Q: What chemical problem does this site on region 4 of Ruminococcus sigma-70 pose?

A: It is mostly helical and rich in lysine, with acidic and hydrophobic side chains mixed in. A binder has to cover the greasy patches while finding partners for charges of both signs. All structures and outcomes here are computed, and none is measured.

Q: The target sequence is: MDTGIPDTSRSASCDDKIISALINEFLDTLTQNKCDMFVKRYWYGESIEQIAKEMGFTNSKVKTTLHRTREGLRKFLEKKGVSP

The starting antibody Fv is: VH: QVQLQQSGDDLVKPGASVKLSCKASGYDFADDFMDWIKQRPGQGLEWIGRIEPDTGNTYYNEIFKGKATLTVDISSSTAYIQLSSLSSEDSAVYFCARSEDGEPGFPYWGQGTSVTVSS VL: DIQMTQSPASLSASVGETVTITCRTSGDISYFLAWYQQKQGKSPQLLVYNADDLADGVPSRFSGSGSVTQYTLKISSLQPEDFGNYYCQHSRSRLVTFGGGTKVEIK

Co-folded model of the target and the binder:
């Protein structure tokens, strides 16, 4: 199930399309709430406070969840040879 | 400390249904998937399905659709699997298992519940 | 969807030997692979996650490796407590698949 990146990504290089596909692979491992939270933050640009209000979580829960999700993504991308 | 405590073993008749439980403690039950795995005597591990506790969303191995139904009770931090139309093929140990956020694999497993289907 | 073939189905080895177990997949699984040990009558125990990350408390003689469609669990200097069954496991699109298992017997 493709749960992540909005379809409007365009003018991207081949490397950018590969990175977007990798991020979607990673997002497909998450529960729906964690995936939605990540997409709201990094694609729709919502603040921590806005996400927490919209989804019914505390600010602290959102921050912690996003931090853990970013670390998981970083580890995954490193294994795929994307990060230094 | 994370613990998954499963219900006691069951002896059931063919054609009946059984509902097994897995009570979680030591973490926020709503945070992660709860998975169920079947193992027949002398056989390998077979994934049945998983549930997201806070949304109720379920994902099933196709061969268990119609056989298994996964549910949760958030207030008691308990996951359930109901197995219907039991036959000898359903005699097995059933495990619950939990992943951790962002990591594939199951570091936490229940002790298993043995279901025996006999006439 | 993703088919997993684990080999060998069984092996016999002496204490001190190094053994390897392989899991092959029908498509690229992007390091979303785990390895488990299961002793008879017990629940499986996680050994390796993310293909090559050792789980907490697991002895360093266990290691995972691989990429794309082929992944390997290596047990260096096999100990008596290492015999039992081993399984690989993959997840994709929130679905999970286990390999068929490898029985490791001590000679």

How do the two meet in the model?

A: Numbering runs sequentially along each chain, without an antibody scheme, and binder residues are marked VH or VL. Acidic loop residues pair with target K34, K61, K75, K79 and K80. VH F33 rests on target L30 and T31, and VL F32 on target E25, T29 and F76. Each variant is compared with its parent, the best design so far.

Q: What does VL F32S do?

A: Predicted binding is reduced. Serine in this CDR-L1 position keeps none of the ring's contacts. Nearby, VL S30 loses target E25 and F76, and VL D28 its salt bridge to target K80, so the ring probably steadies the loop as well.

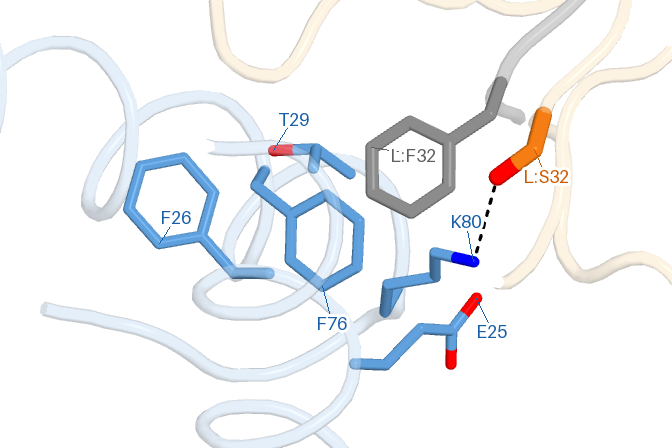
VL F32S, with the old side chain gray, the new one orange, and target E25, T29, F76 and K80 blue. Throughout, dashed lines are the polar contacts of just the one model drawn; some don't hold up in repeat predictions, and the text doesn't count them.

Q: And VL F32K/R94G?

A: This is expected to be a weaker binder. The lysine only grazes target T29, while glycine in CDR-L3 gives up the arginine's hold on target D28 and the L30 backbone. The pose also changes, and either mutation could be responsible.

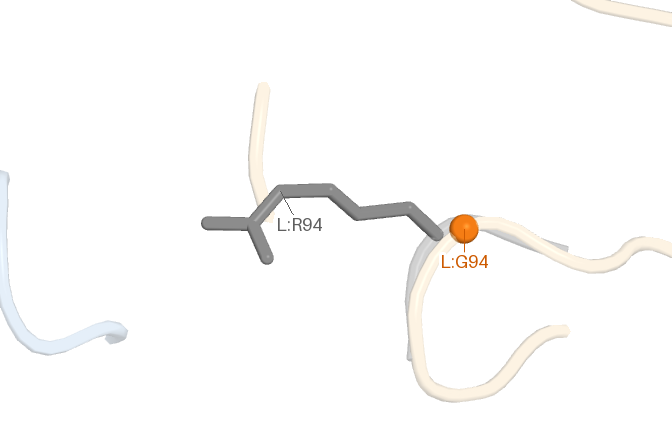
VL R94G, with the parent overlaid on the new pose and no target residue near enough to draw.

Q: What about VH D101L, in CDR-H3?

A: Predicted binding is unchanged. A salt bridge to target K34 gives way to packing against target L30, K34, R68 and T69, apparently an even trade.

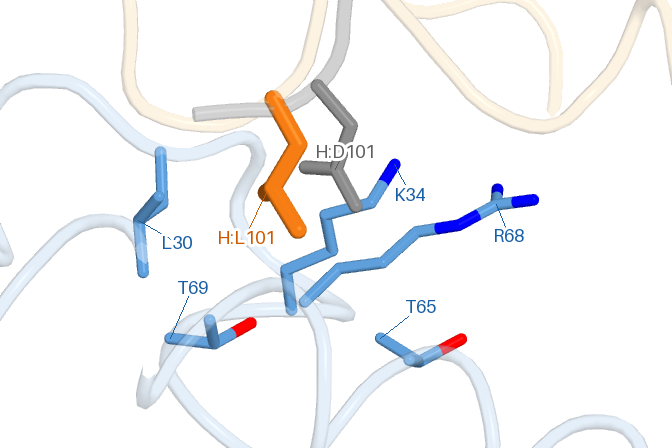
VH D101L beside target L30, K34, R68 and T69.

Q: How does VH G102R with VL R94K fare?

A: It is predicted to bind about as well as the parent. The new CDR-H3 arginine lies against target R68, where packing may offset repulsion. The VL lysine forms a salt bridge and a backbone hydrogen bond with target D28, but loses target L30.

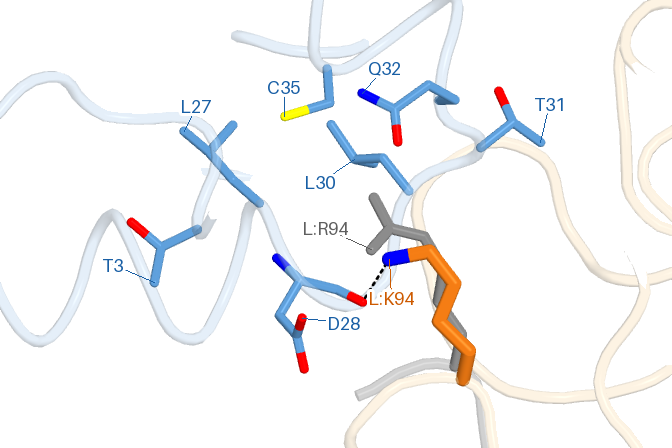
VL R94K near target D28 and L30.

Q: And VH F33T with VL S30R?

A: Predicted binding is sharply reduced, and no reliable pose emerges. Threonine removes the CDR-H1 ring from target L30 and T31. Arginine puts bulk and charge where a small serine hydrogen-bonded to target E25 and K80. Their effects cannot be separated.

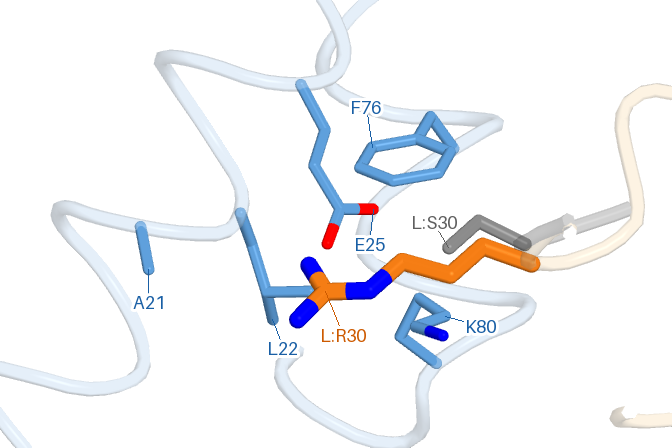
VL S30R overlaid on the parent's pose, near target E25, F76 and K80.

Q: What happens with VH D31Y?

A: Predicted binding holds level. This CDR-H1 residue keeps its backbone hydrogen bond to target K34, and the ring packs against target K61, seemingly making up for the lost salt bridge to it.

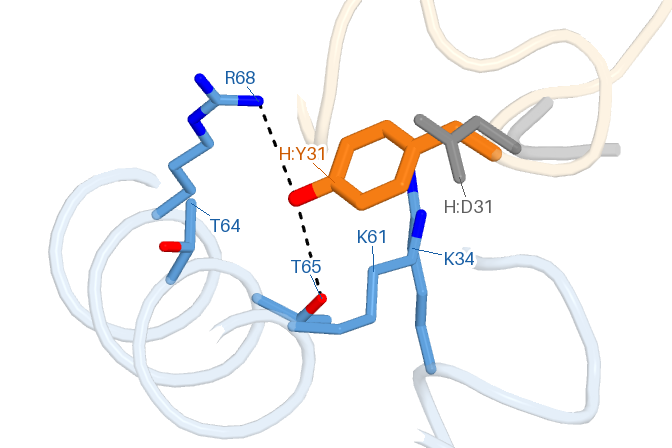
VH D31Y beside target K34 and K61.

Q: What about VL Y31F/R92K?

A: Predicted binding is improved, and this becomes the parent. Phenylalanine in CDR-L1 loses a hydrogen bond to the target K79 backbone but still lies along target K79 and K80, whose long carbon chains suit a ring. The CDR-L3 lysine brushes target D28, where arginine had no lasting contact, and VH E52 gains a hydrogen bond to the target N33 backbone. Neither mutation can be credited alone.

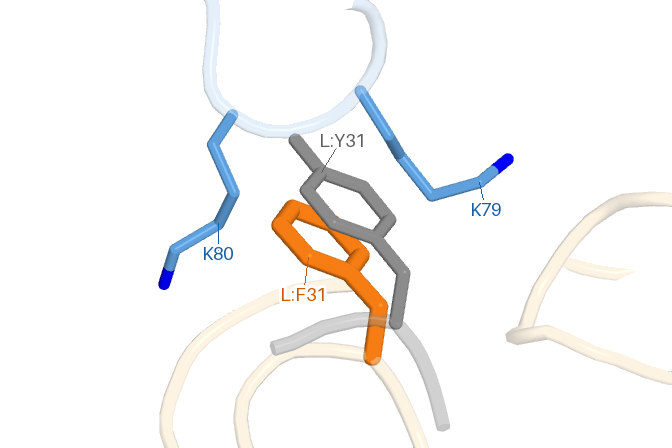
VL Y31F beside target K79 and K80.

Q: And VH D54M, in CDR-H2?

A: Predicted binding stays about the same. Methionine keeps contact with target F57 and packs against target N33 instead of hydrogen-bonding to it. VH E52 loses its new bond too, so those polar links seem dispensable.

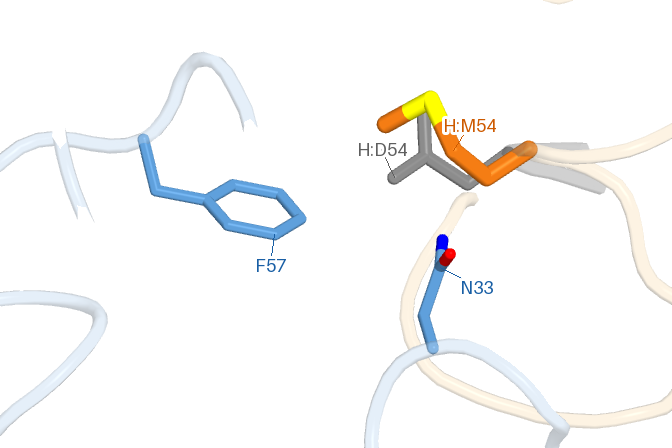
VH D54M beside target N33 and F57.

Q: What does VL F31G/R94K do?

A: A weaker binder is expected. Glycine strips away most of the packing on target K79 and K80, while the lysine hydrogen-bonds to the backbone of target D28 and L30 without the arginine's salt bridge. VH E103 also loses target K75. The missing ring is the likelier cause, since VL R94K was tolerated earlier.

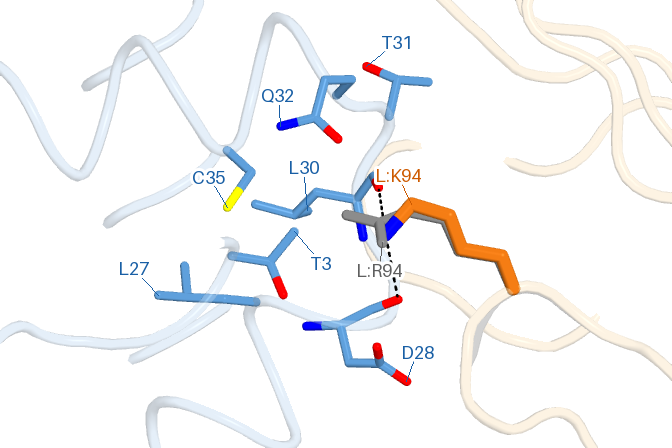
VL R94K near target D28 and L30.

Q: How about VH A30T/D54N/D101A with VL R94K?

A: Predicted binding is unchanged. VH T30 stays clear of the target, and VH N54 packs on target N33 without the old hydrogen bond. VH A101 exchanges a salt bridge to target R68 for contact with target L30, while VL K94 keeps the one to target D28. Again, the acids at VH 54 and 101 look replaceable.

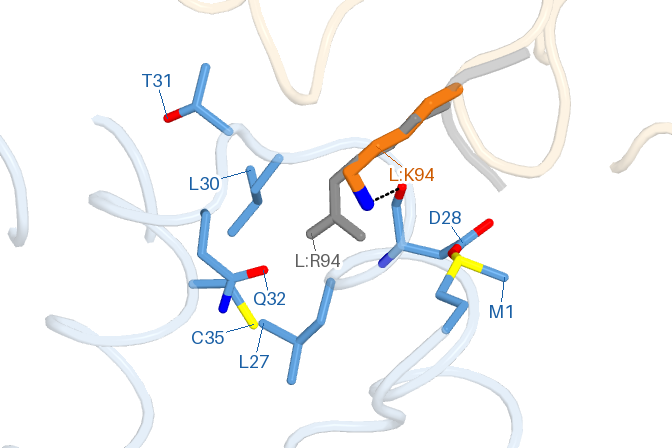
VL R94K with target D28, L30 and T31.

Q: And VH P107A?

A: It makes no real difference to predicted binding. Neither residue at this CDR-H3 position has a stable contact with the target.

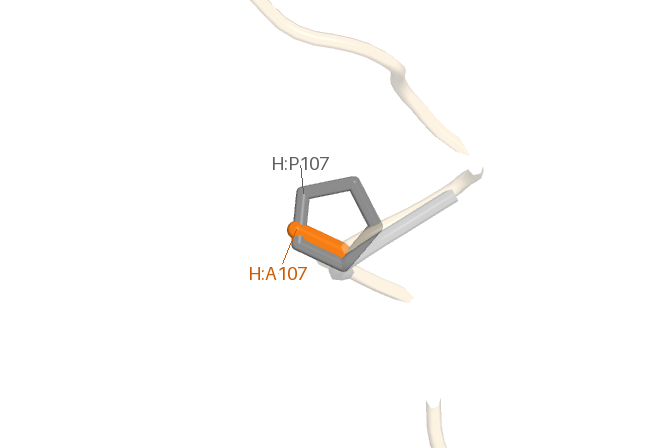
VH P107A, with no target residue near enough to draw.

Q: What about VH E52D/P107A with VL S93G/R94K?

A: This is expected to be a stronger binder, and all four mutations carry forward. The shorter CDR-H2 acid keeps target T31 and its hydrogen bond to the Q32 backbone, while VH D54 and T55 gain packing on target N33 and Q32. In CDR-L3, glycine gives up hydrogen bonds to target D28, but lysine retains the salt bridge. CDR-H2 may sit more snugly, though the gain belongs to the set.

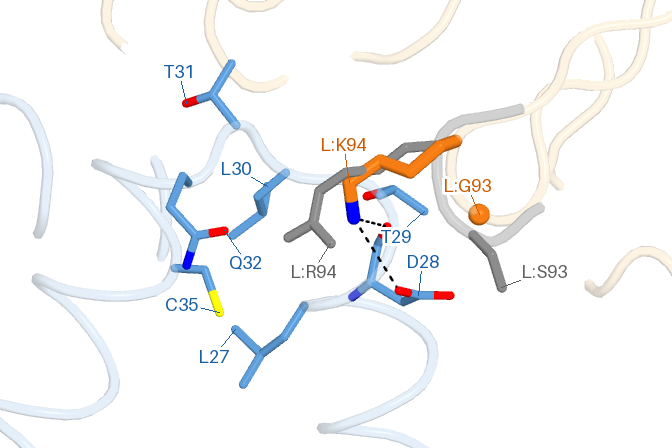
VL S93G/R94K near target D28, T29 and L30.

Q: What does VL D52Y do, in CDR-L2?

A: Predicted binding is reduced. Tyrosine packs against target K79 but cannot replace the salt bridge to it. Unlike the swap beside target K61, this one suggests that the charge matters.

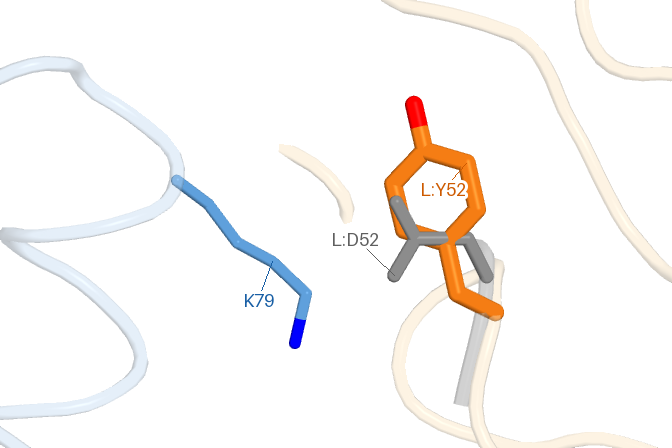
VL D52Y beside target K79.

Q: And VH G102Y?

A: Predicted binding is essentially unchanged. Where glycine only skimmed target K34, tyrosine reaches target L30, K34, R68 and T69 and hydrogen-bonds to the T65 backbone. The contacts do not explain why this brings no gain.

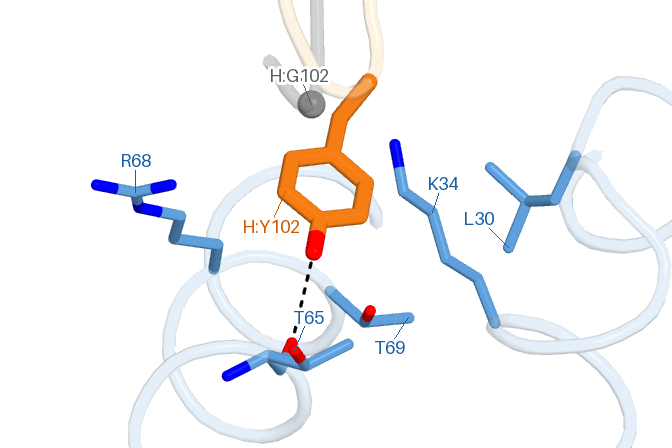
VH G102Y among target L30, K34, T65, R68 and T69.

Q: How does VH F33V with VL D28N/D52E/D53S fare?

A: It is expected to be a far weaker binder, with no dependable pose. The ring on target L30 and T31 goes, both acids paired with target K79 are altered, and the acid near target K80 is neutralized. Several of these could contribute.

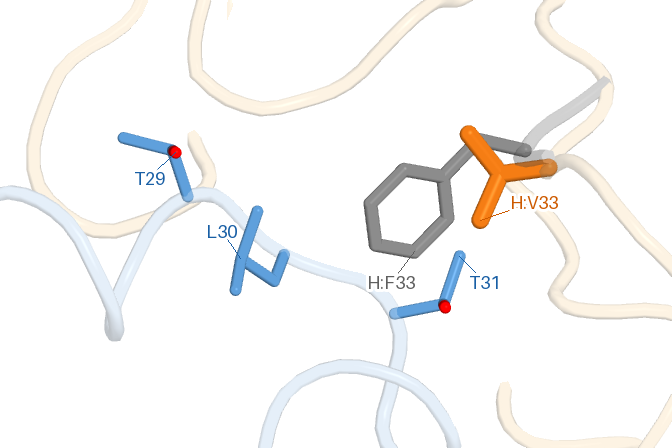
VH F33V overlaid on the parent's pose, near target T29, L30 and T31.

Q: And VH D32P/F33Y with VL F32D/G93I?

A: Predicted binding is greatly reduced, and the complex cannot be placed with confidence. Proline removes the acid paired with target K34, tyrosine adds a hydroxyl near target L30, aspartate replaces the ring on target F76, and isoleucine adds bulk near target D28. Losing VL F32 was already costly, so VH F33Y cannot be judged from this.

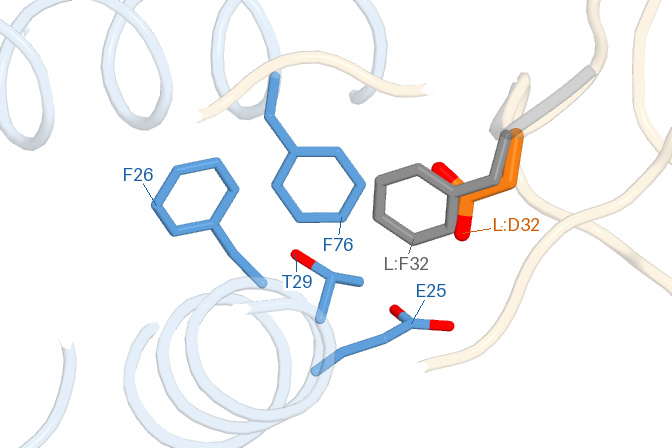
VL F32D overlaid on the parent's pose, near target E25, T29 and F76.

Q: What about VH D52E with VL G93N?

A: A weaker binder is predicted. Glutamate keeps the bond to the target Q32 backbone, and asparagine adds a backbone hydrogen bond with target D28. However, VH D54, VH T55 and VL K92 lose their packing on target N33, Q32 and E25, respectively. Shorter residues at one or both positions may let their neighbors come closer.

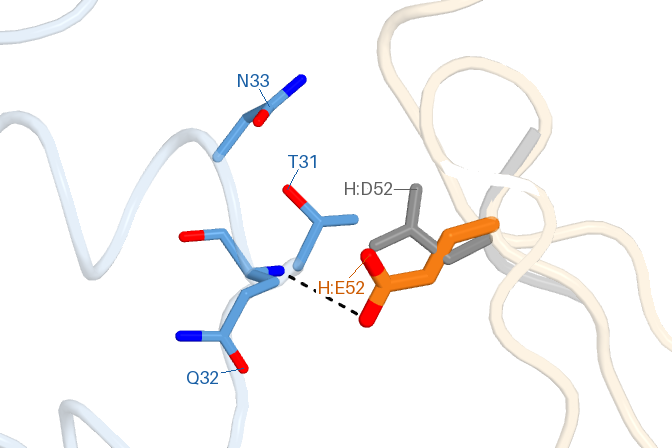
VH D52E beside target T31, Q32 and N33.

Q: And VH G102R by itself?

A: Predicted binding is improved, and the mutation is kept. The contacts do not explain this: arginine sits near the like charge of target R68, and VH D101 loses its salt bridge to that residue. The same mutation gave no gain alongside VL R94K in the starting design, so its value may depend on context.

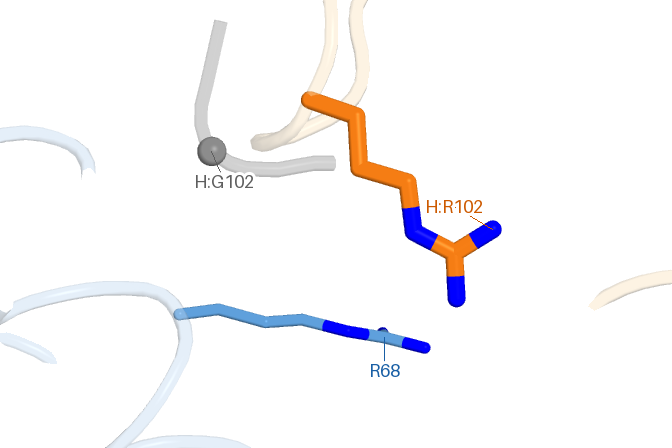
VH G102R near target R68, with the parent overlaid on the new pose.

Q: Which design is best overall?

A: That one, with VH E52D/G102R/P107A and VL Y31F/R92K/S93G/R94K. It has a confident modelled interface and is expected to bind far more strongly than the start.

Its sequence is: VH: QVQLQQSGDDLVKPGASVKLSCKASGYDFADDFMDWIKQRPGQGLEWIGRIDPDTGNTYYNEIFKGKATLTVDISSSTAYIQLSSLSSEDSAVYFCARSEDREPGFAYWGQGTSVTVSS VL: DIQMTQSPASLSASVGETVTITCRTSGDISFFLAWYQQKQGKSPQLLVYNADDLADGVPSRFSGSGSVTQYTLKISSLQPEDFGNYYCQHSKGKLVTFGGGTKVEIK

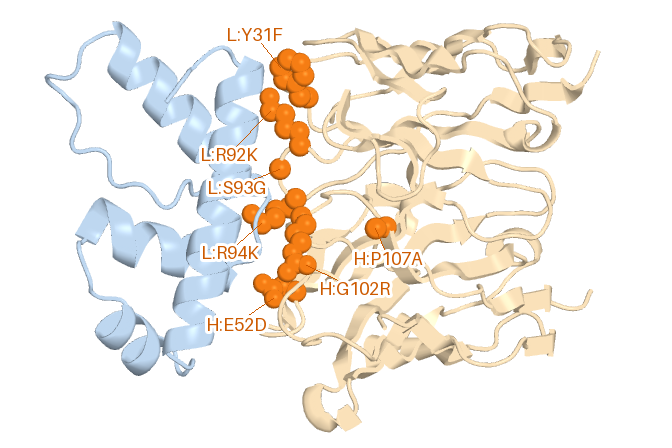
The whole final complex, with the target pale blue, the binder pale orange, and side chains that differ from the start as orange spheres.

Q: What does this target want from a binder?

A: The predictions favor aromatic rings flanked by matched charges. VL F32 covers target T29 and F76, VL F31 lies along target K79 and K80, and VH F33 covers target L30 and T31, although the last two were only changed alongside other mutations. An acid at VL 52 is favored for target K79. The best model also pairs VL D53 with that lysine, VH D32 with target K34, and VL K92 and K94 with target E25 and D28.

Short residues at VH 52 and VL 93 are favored as a pair, and arginine at VH 102 helps in that setting. VH 31, 54, 101 and 107 tolerate the substitutions tried. The predictions argue against replacing the three rings with small or charged residues, trading the VL 52 salt bridge for packing, or assuming that more contacts mean a better design.